Engineer: The target is the Helicobacter flagellar protein FliL.

Target sequence: MLSRGSISKLVEVFLLLGFIHMAIGADDMSSYYNVYKTAKFNYPIEKDIISNLKSATPDDIKSGGFIKFKVTLYFDESKLQAEMSAKEDIIRHIIILAVSGFEASTLQSSSGKKELADFIVANVNAILTAGQVRGVAFGDFVIQS

Starting minibinder sequence: SDGLTEPQRRRQAQAFIAKLILENAEELIAIVDEKRAALDKAKTAEEAIAVVNKAQRKMIAVLVKQLKKQLSPEKAAYYEKVLREDAKPFIN

All structures and binding outcomes here are computed predictions, not measurements.

The first step is p.Ile17Met, where the binder's isoleucine rests against target Phe19. Gain, loss or no change?

Analyst: No change is predicted. Methionine only grazes Phe19, which suggests that close packing at this spot contributes little. The starting sequence remains the working design.

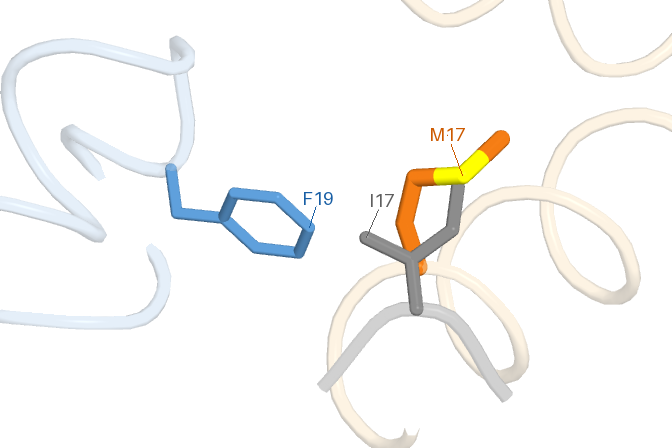
The p.Ile17Met edit beside target Phe19, with the old side chain gray, the new one orange and target residues blue. These views use one predicted model apiece and draw its polar contacts as dashes; the text follows the consensus of the predictions, so the two can differ.

Engineer: Binder loop residue Pro89 brushes target Phe119 and Asn123. Is p.Pro89Ile tolerated without loss of affinity?

Analyst: Yes, and predicted affinity even improves. Ile89 meets target Gly18 and hydrogen-bonds through its backbone to Asn123. Binder Phe90 gains contact with target Leu16 and Ala122, though some packing elsewhere is lost. Removing proline's rigid ring probably lets the loop settle against the target. This becomes the working design.

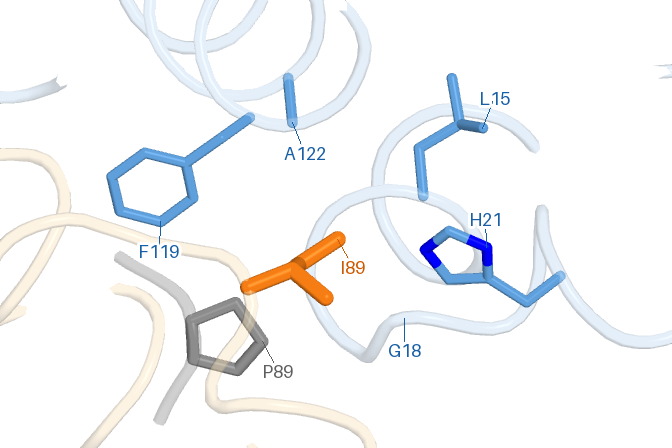
The p.Pro89Ile edit with target Leu15, Gly18, His21, Phe119 and Ala122.

Engineer: Binder Leu22 touches target Phe14, while binder Ile91 lies against target Leu97, Ala98, Phe119 and Asn123, with a backbone hydrogen bond to Asn123. Evaluate the effect of p.Leu22Ile + p.Ile91Val on affinity.

Analyst: Predicted affinity decreases. Ile22 still reaches Phe14, but Val91 retains only a glancing contact with Phe119. The shorter loop side chain is the likelier cause, although the edits are not separated. Neither is kept.

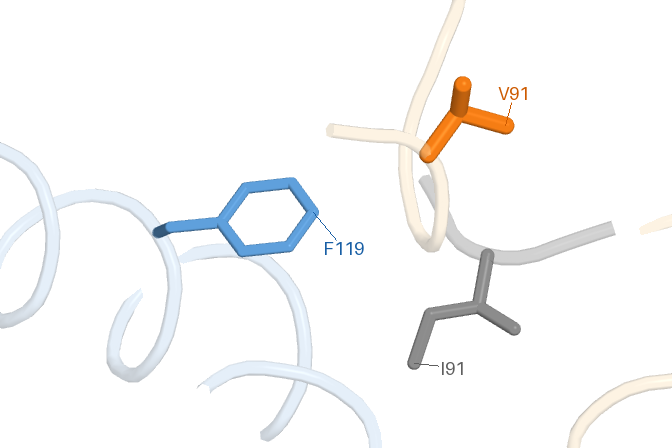
The p.Ile91Val edit near target Phe119, with the old binder laid onto the new pose.

Engineer: In the binder's first helix, Arg36 forms a salt bridge with target Glu12 and lies against the like-charged Lys9. Binder Leu39 touches target Ile127. Gain, loss or no change from p.Arg36Ala + p.Leu39Arg?

Analyst: A predicted loss. Neither new residue holds a steady contact, and the binder shifts, bringing its Leu4 and Gln8 to target Tyr43. Losing the salt bridge, the hydrophobic contact or both could be responsible. The working design stands.

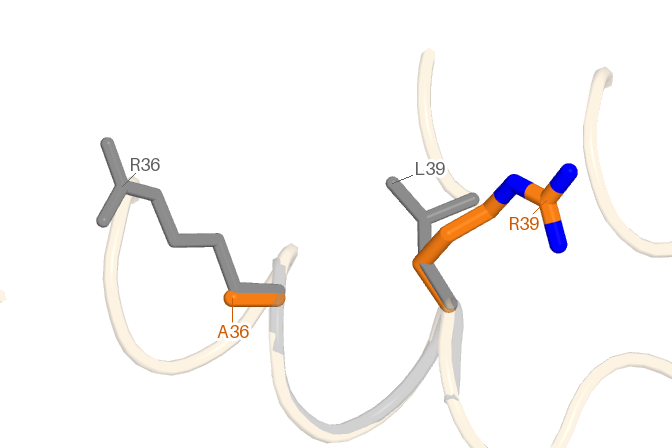
The p.Arg36Ala + p.Leu39Arg edits, with the old binder laid onto the new pose.

Engineer: Asp86, in the binder's third helix, skims target Leu17 and Gly18. Is p.Asp86Asn tolerated without loss of affinity?

Analyst: Yes, with predicted affinity unchanged. Asn86 sits against target Gly18 and Phe19, but neither that packing nor removing the negative charge seems to matter much. The edit is not carried forward.

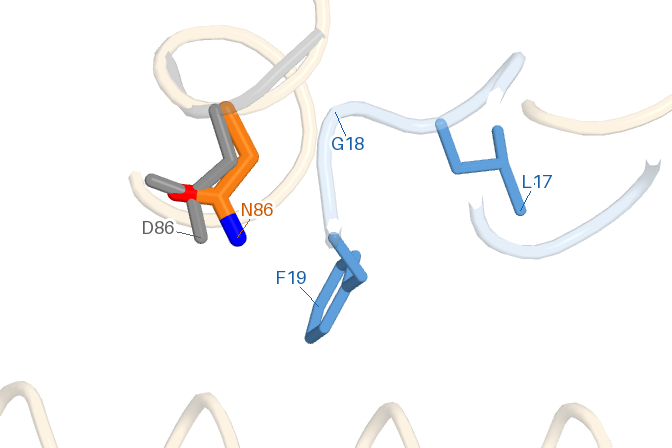
The p.Asp86Asn edit with target Leu17, Gly18 and Phe19.

Engineer: Binder Ile91 still contacts target Leu97, Ala98 and Phe119, and its backbone bonds to Asn123. Evaluate the effect of p.Ile91Pro.

Analyst: Computed affinity decreases. Proline keeps those hydrophobic partners but loses Asn123, and the neighbouring binder residues shed some packing. Proline has no amide hydrogen to donate and restricts the backbone, either of which could disturb this loop. Ile91 stays.

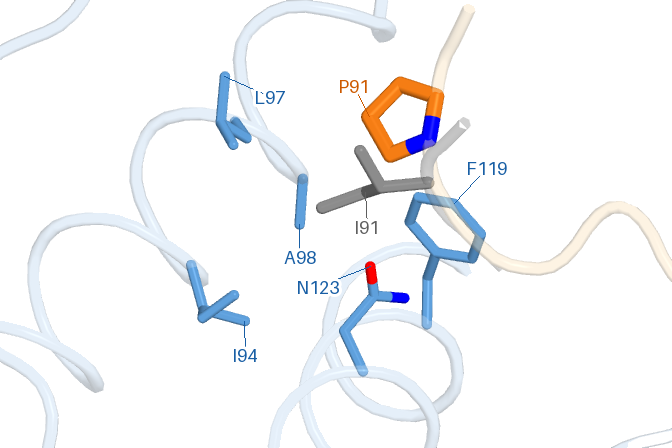
The p.Ile91Pro edit among target Ile94, Leu97, Ala98, Phe119 and Asn123.

Engineer: On the binder's first helix, Ile21 meets target Phe14 and Leu17, and Leu39 meets target Ile127. Gain, loss or no change from p.Ile21Phe + p.Leu39Tyr?

Analyst: A large predicted loss. The binder cannot be placed reliably on the target, so there are no new contacts to interpret. The aromatic rings may be too bulky, but neither can be blamed individually. Both edits are dropped.

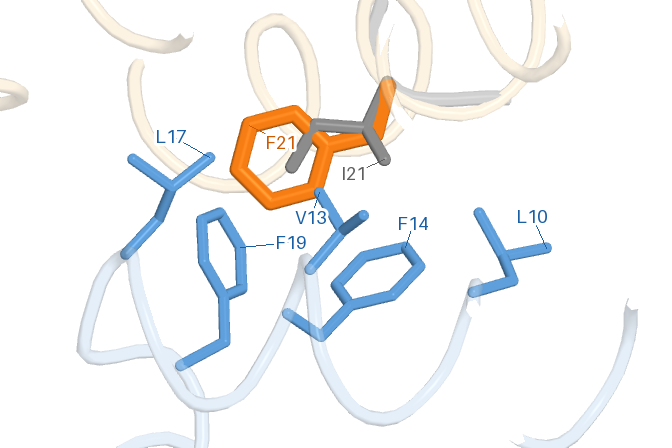
The p.Ile21Phe edit laid onto the earlier design's pose, near target Leu10, Val13, Phe14, Leu17 and Phe19.

Engineer: Binder Ile89 touches target Gly18 and has a backbone hydrogen bond to Asn123. Is p.Ile89Leu tolerated without loss of affinity?

Analyst: Yes, modelled affinity is about the same. Leucine gives up the Gly18 contact but preserves the hydrogen bond, suggesting that the backbone matters more here than the exact side-chain shape. The working design keeps Ile89.

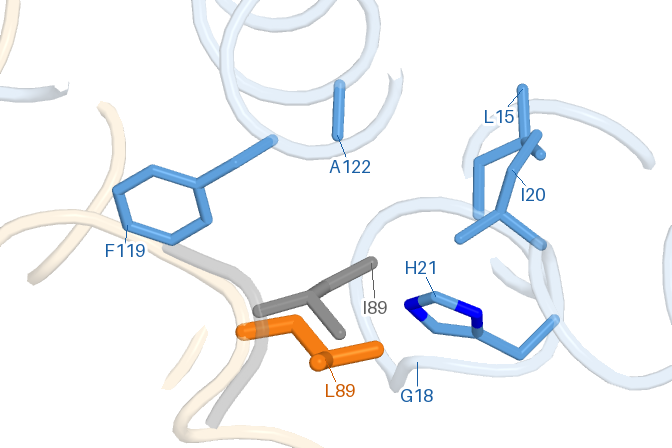
The p.Ile89Leu edit with target Leu15, Gly18, Ile20, His21, Phe119 and Ala122.

Engineer: Leu83, in the binder's third helix, only just reaches target Leu17. Evaluate the effect of p.Leu83Tyr.

Analyst: Affinity is predicted to fall. Tyrosine lies against target Leu17 and Phe19 and hydrogen-bonds to the Leu17 backbone. However, binder Ile89 loses target Gly18 and Asn123, and binder Phe90 loses target Leu16. Disturbing the loop seems to cost more than the new contacts bring, so Leu83 stays.

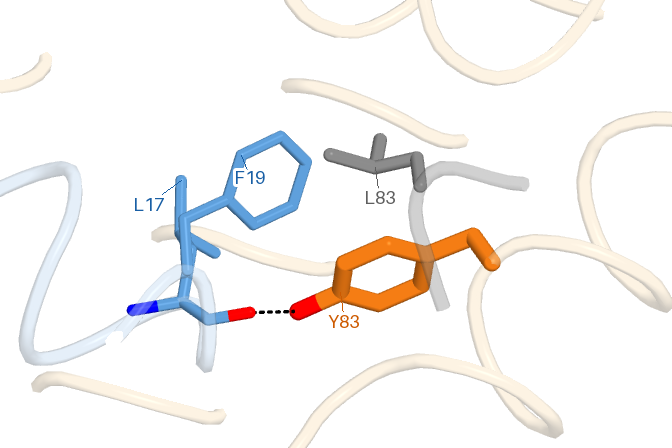
The p.Leu83Tyr edit beside target Leu17 and Phe19.

Engineer: Binder Arg36 lies against target Lys9 and pairs with Glu12. Gain, loss or no change from p.Arg36Leu?

Analyst: A computed loss. Leucine touches target Thr129 but cannot form the salt bridge. A polar partner for Glu12 appears to be worth more than relief from the like charge of Lys9. The edit is set aside.

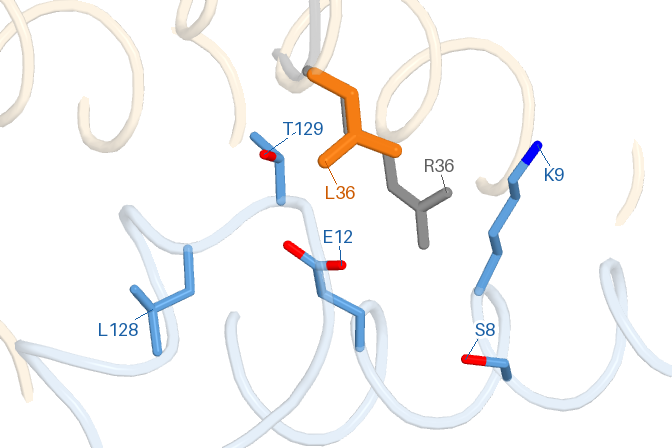
The p.Arg36Leu edit with target Ser8, Lys9, Glu12, Leu128 and Thr129.

Engineer: Phe90, in the binder's loop, nestles among target Leu16, Ala122, Asn123 and Ala126. Is p.Phe90Gln tolerated without loss of affinity?

Analyst: No, predicted affinity drops sharply. Glutamine finds no lasting contact, and binder Ile89 loses target Gly18. The phenyl ring probably anchors the loop on a largely nonpolar patch that suits a flexible amide poorly. Phe90 is retained.

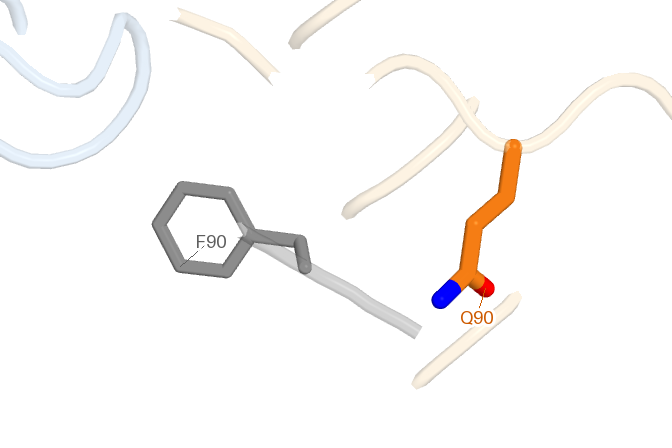
The p.Phe90Gln edit, with the old binder laid onto the new pose.

Engineer: Glu46, in the binder's second helix, makes faint contact with target His93. Evaluate the effect of p.Glu46His.

Analyst: Modelled affinity decreases. His46 has no consistent target partner, and binder Ile91 loses target Leu97. These small changes do not clearly explain the result. Glu46 stays.

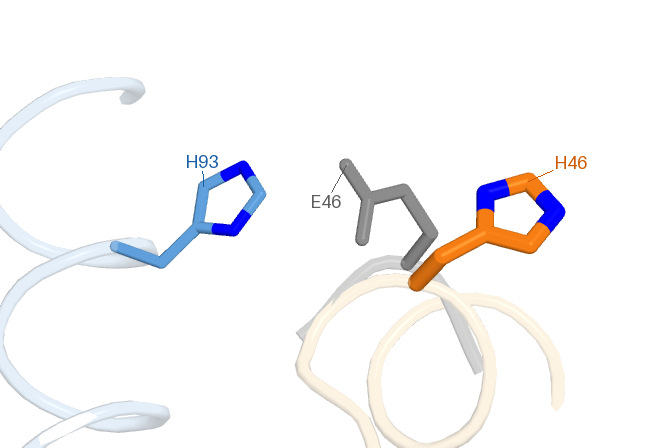
The p.Glu46His edit near target His93.

Engineer: Met59, in the same binder helix, sits against target Val13, Leu16 and Leu17. Gain, loss or no change from p.Met59Ile?

Analyst: A predicted gain. Isoleucine keeps the same partners, while binder Ala18, Ile21 and Ala25 pick up target Phe14, Val13 and Leu10, respectively. A compact, branched side chain may let the first helix seat more closely on this hydrophobic face. The edit joins the working design.

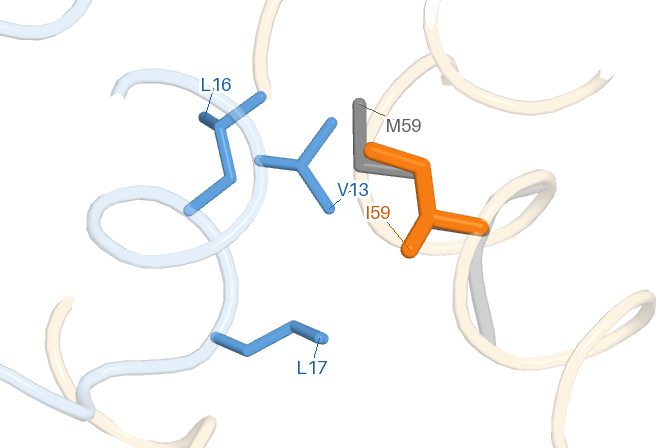
The p.Met59Ile edit against target Val13, Leu16 and Leu17.

Engineer: In the binder's first helix, Ala15 has no steady target contact, while Arg36 still meets target Lys9 and Glu12. Is p.Ala15Glu + p.Arg36His tolerated without loss of affinity?

Analyst: Yes, and affinity is even expected to improve. His36 hydrogen-bonds to Glu12 and touches target Thr129, which binder Leu39 now also reaches. Glu15 makes no steady contact. Histidine, usually neutral, may satisfy Glu12 without repelling Lys9, but the credit belongs to the pair. Both edits enter the working design.

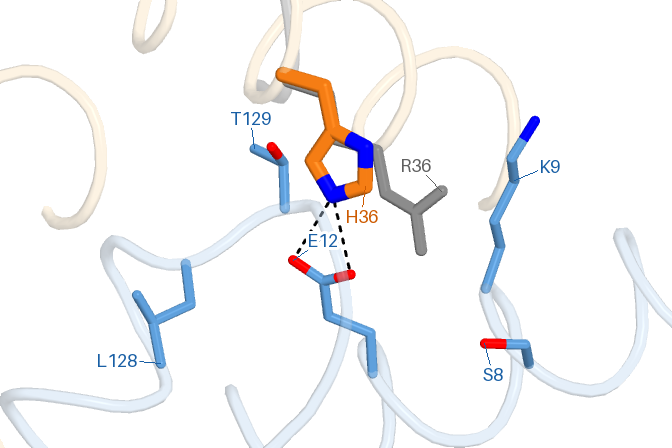
The p.Arg36His edit with target Ser8, Lys9, Glu12, Leu128 and Thr129.

Engineer: Binder Leu28 touches target Val13 from the first helix, and binder Ile59 covers target Val13, Leu16 and Leu17. Evaluate the effect of p.Leu28Ile + p.Ile59Arg.

Analyst: Predicted affinity decreases greatly. Both new residues reach Val13, but Arg59 loses Leu16 and Leu17. A charge on this hydrophobic patch is the likely problem, though Ile28 may contribute. Neither edit is kept.

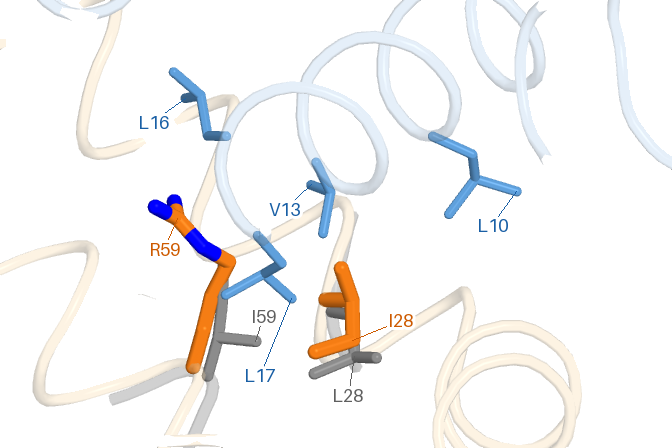
The p.Leu28Ile + p.Ile59Arg edits with target Leu10, Val13, Leu16 and Leu17.

Engineer: Lys35, in the binder's first helix, forms a salt bridge with target Glu12, rests on Leu16 and hydrogen-bonds to the Ala126 backbone. Gain, loss or no change from p.Lys35Ile?

Analyst: A large loss is predicted. Isoleucine merely brushes Leu16, and binder Asp33 loses its packing against target Lys9. Lysine's long stem and charged tip probably link separate target helices in a way that a short nonpolar side chain cannot. Lys35 stays.

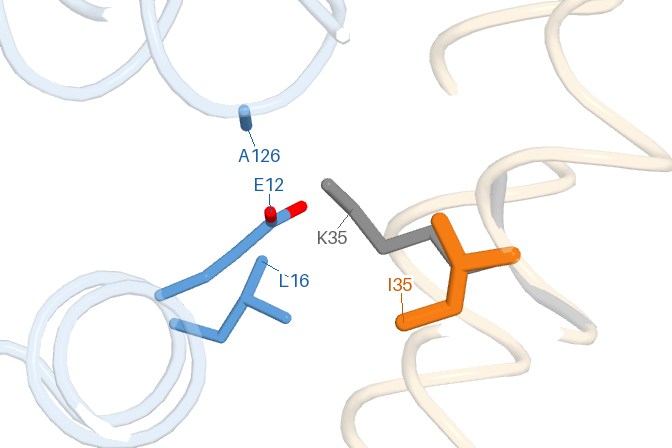
The p.Lys35Ile edit with target Glu12, Leu16 and Ala126.

Engineer: Binder Ile21 now contacts target Val13, Phe14 and Leu17. Is p.Ile21Tyr tolerated without loss of affinity?

Analyst: No, computed affinity falls. Tyrosine keeps Val13 and Phe14 and adds target Leu10, hydrogen-bonding to its backbone. But it leaves Leu17, and binder Ala18 and Leu83 also lose packing. The ring probably fits this site less well than isoleucine, so the edit is dropped.

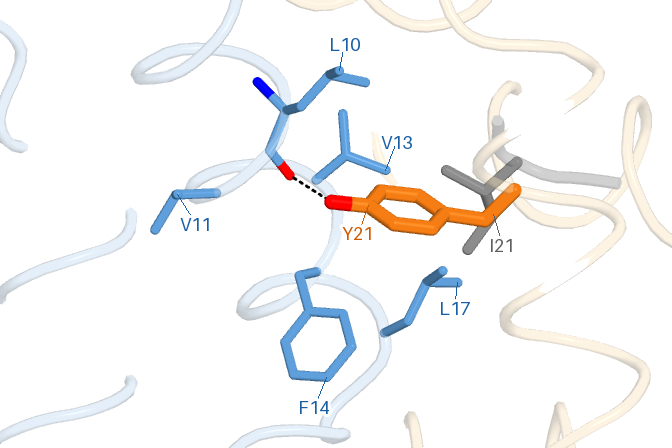
The p.Ile21Tyr edit among target Leu10, Val11, Val13, Phe14 and Leu17.

Engineer: Which design is best overall?

Analyst: The working design carrying p.Ala15Glu + p.Arg36His + p.Met59Ile + p.Pro89Ile. It is predicted to bind far better than the start, and its interface is modelled with confidence.

Final sequence: SDGLTEPQRRRQAQEFIAKLILENAEELIAIVDEKHAALDKAKTAEEAIAVVNKAQRKIIAVLVKQLKKQLSPEKAAYYEKVLREDAKIFIN

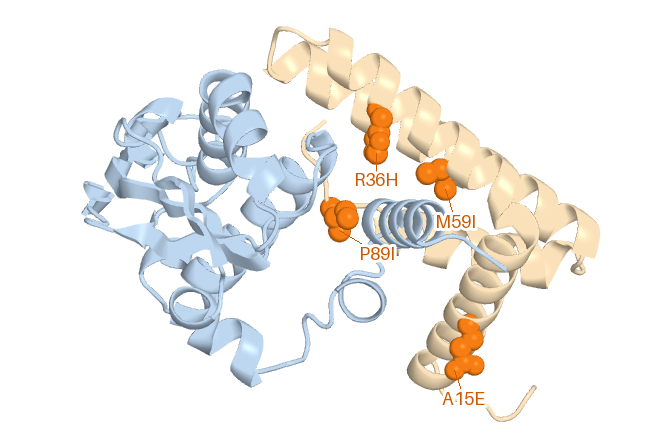
The whole final complex, with the target pale blue, the binder pale orange and side chains that differ from the start as orange spheres.

Engineer: What does this target want from a binder?

Analyst: The predictions favor compact aliphatic side chains against target Val13, Phe14, Leu16 and Leu17, particularly isoleucine at binder positions 21 and 59. Beside that patch, they favor polar partners for target Glu12: lysine at binder position 35 and a hydrogen-bonding residue at 36, where histidine does best, though only tried alongside Glu15.

In the binder's terminal loop, they favor Phe90 against target Leu16, Ala122 and Ala126, and Ile91 against target Ile94, Leu97, Ala98 and Phe119. Isoleucine or leucine serves at 89, and backbone hydrogen bonds from 89 and 91 to target Asn123 appear worth preserving. Binder positions 17 and 86 tolerate the conservative edits tried.

The predictions argue against proline at 89 or 91, glutamine at 90, nonpolar replacements at 35 or 36, histidine at 46 and, less certainly, arginine at 59 or valine at 91. They also disfavor tyrosine at 21 or 83, where a new hydrogen bond comes at the expense of existing packing.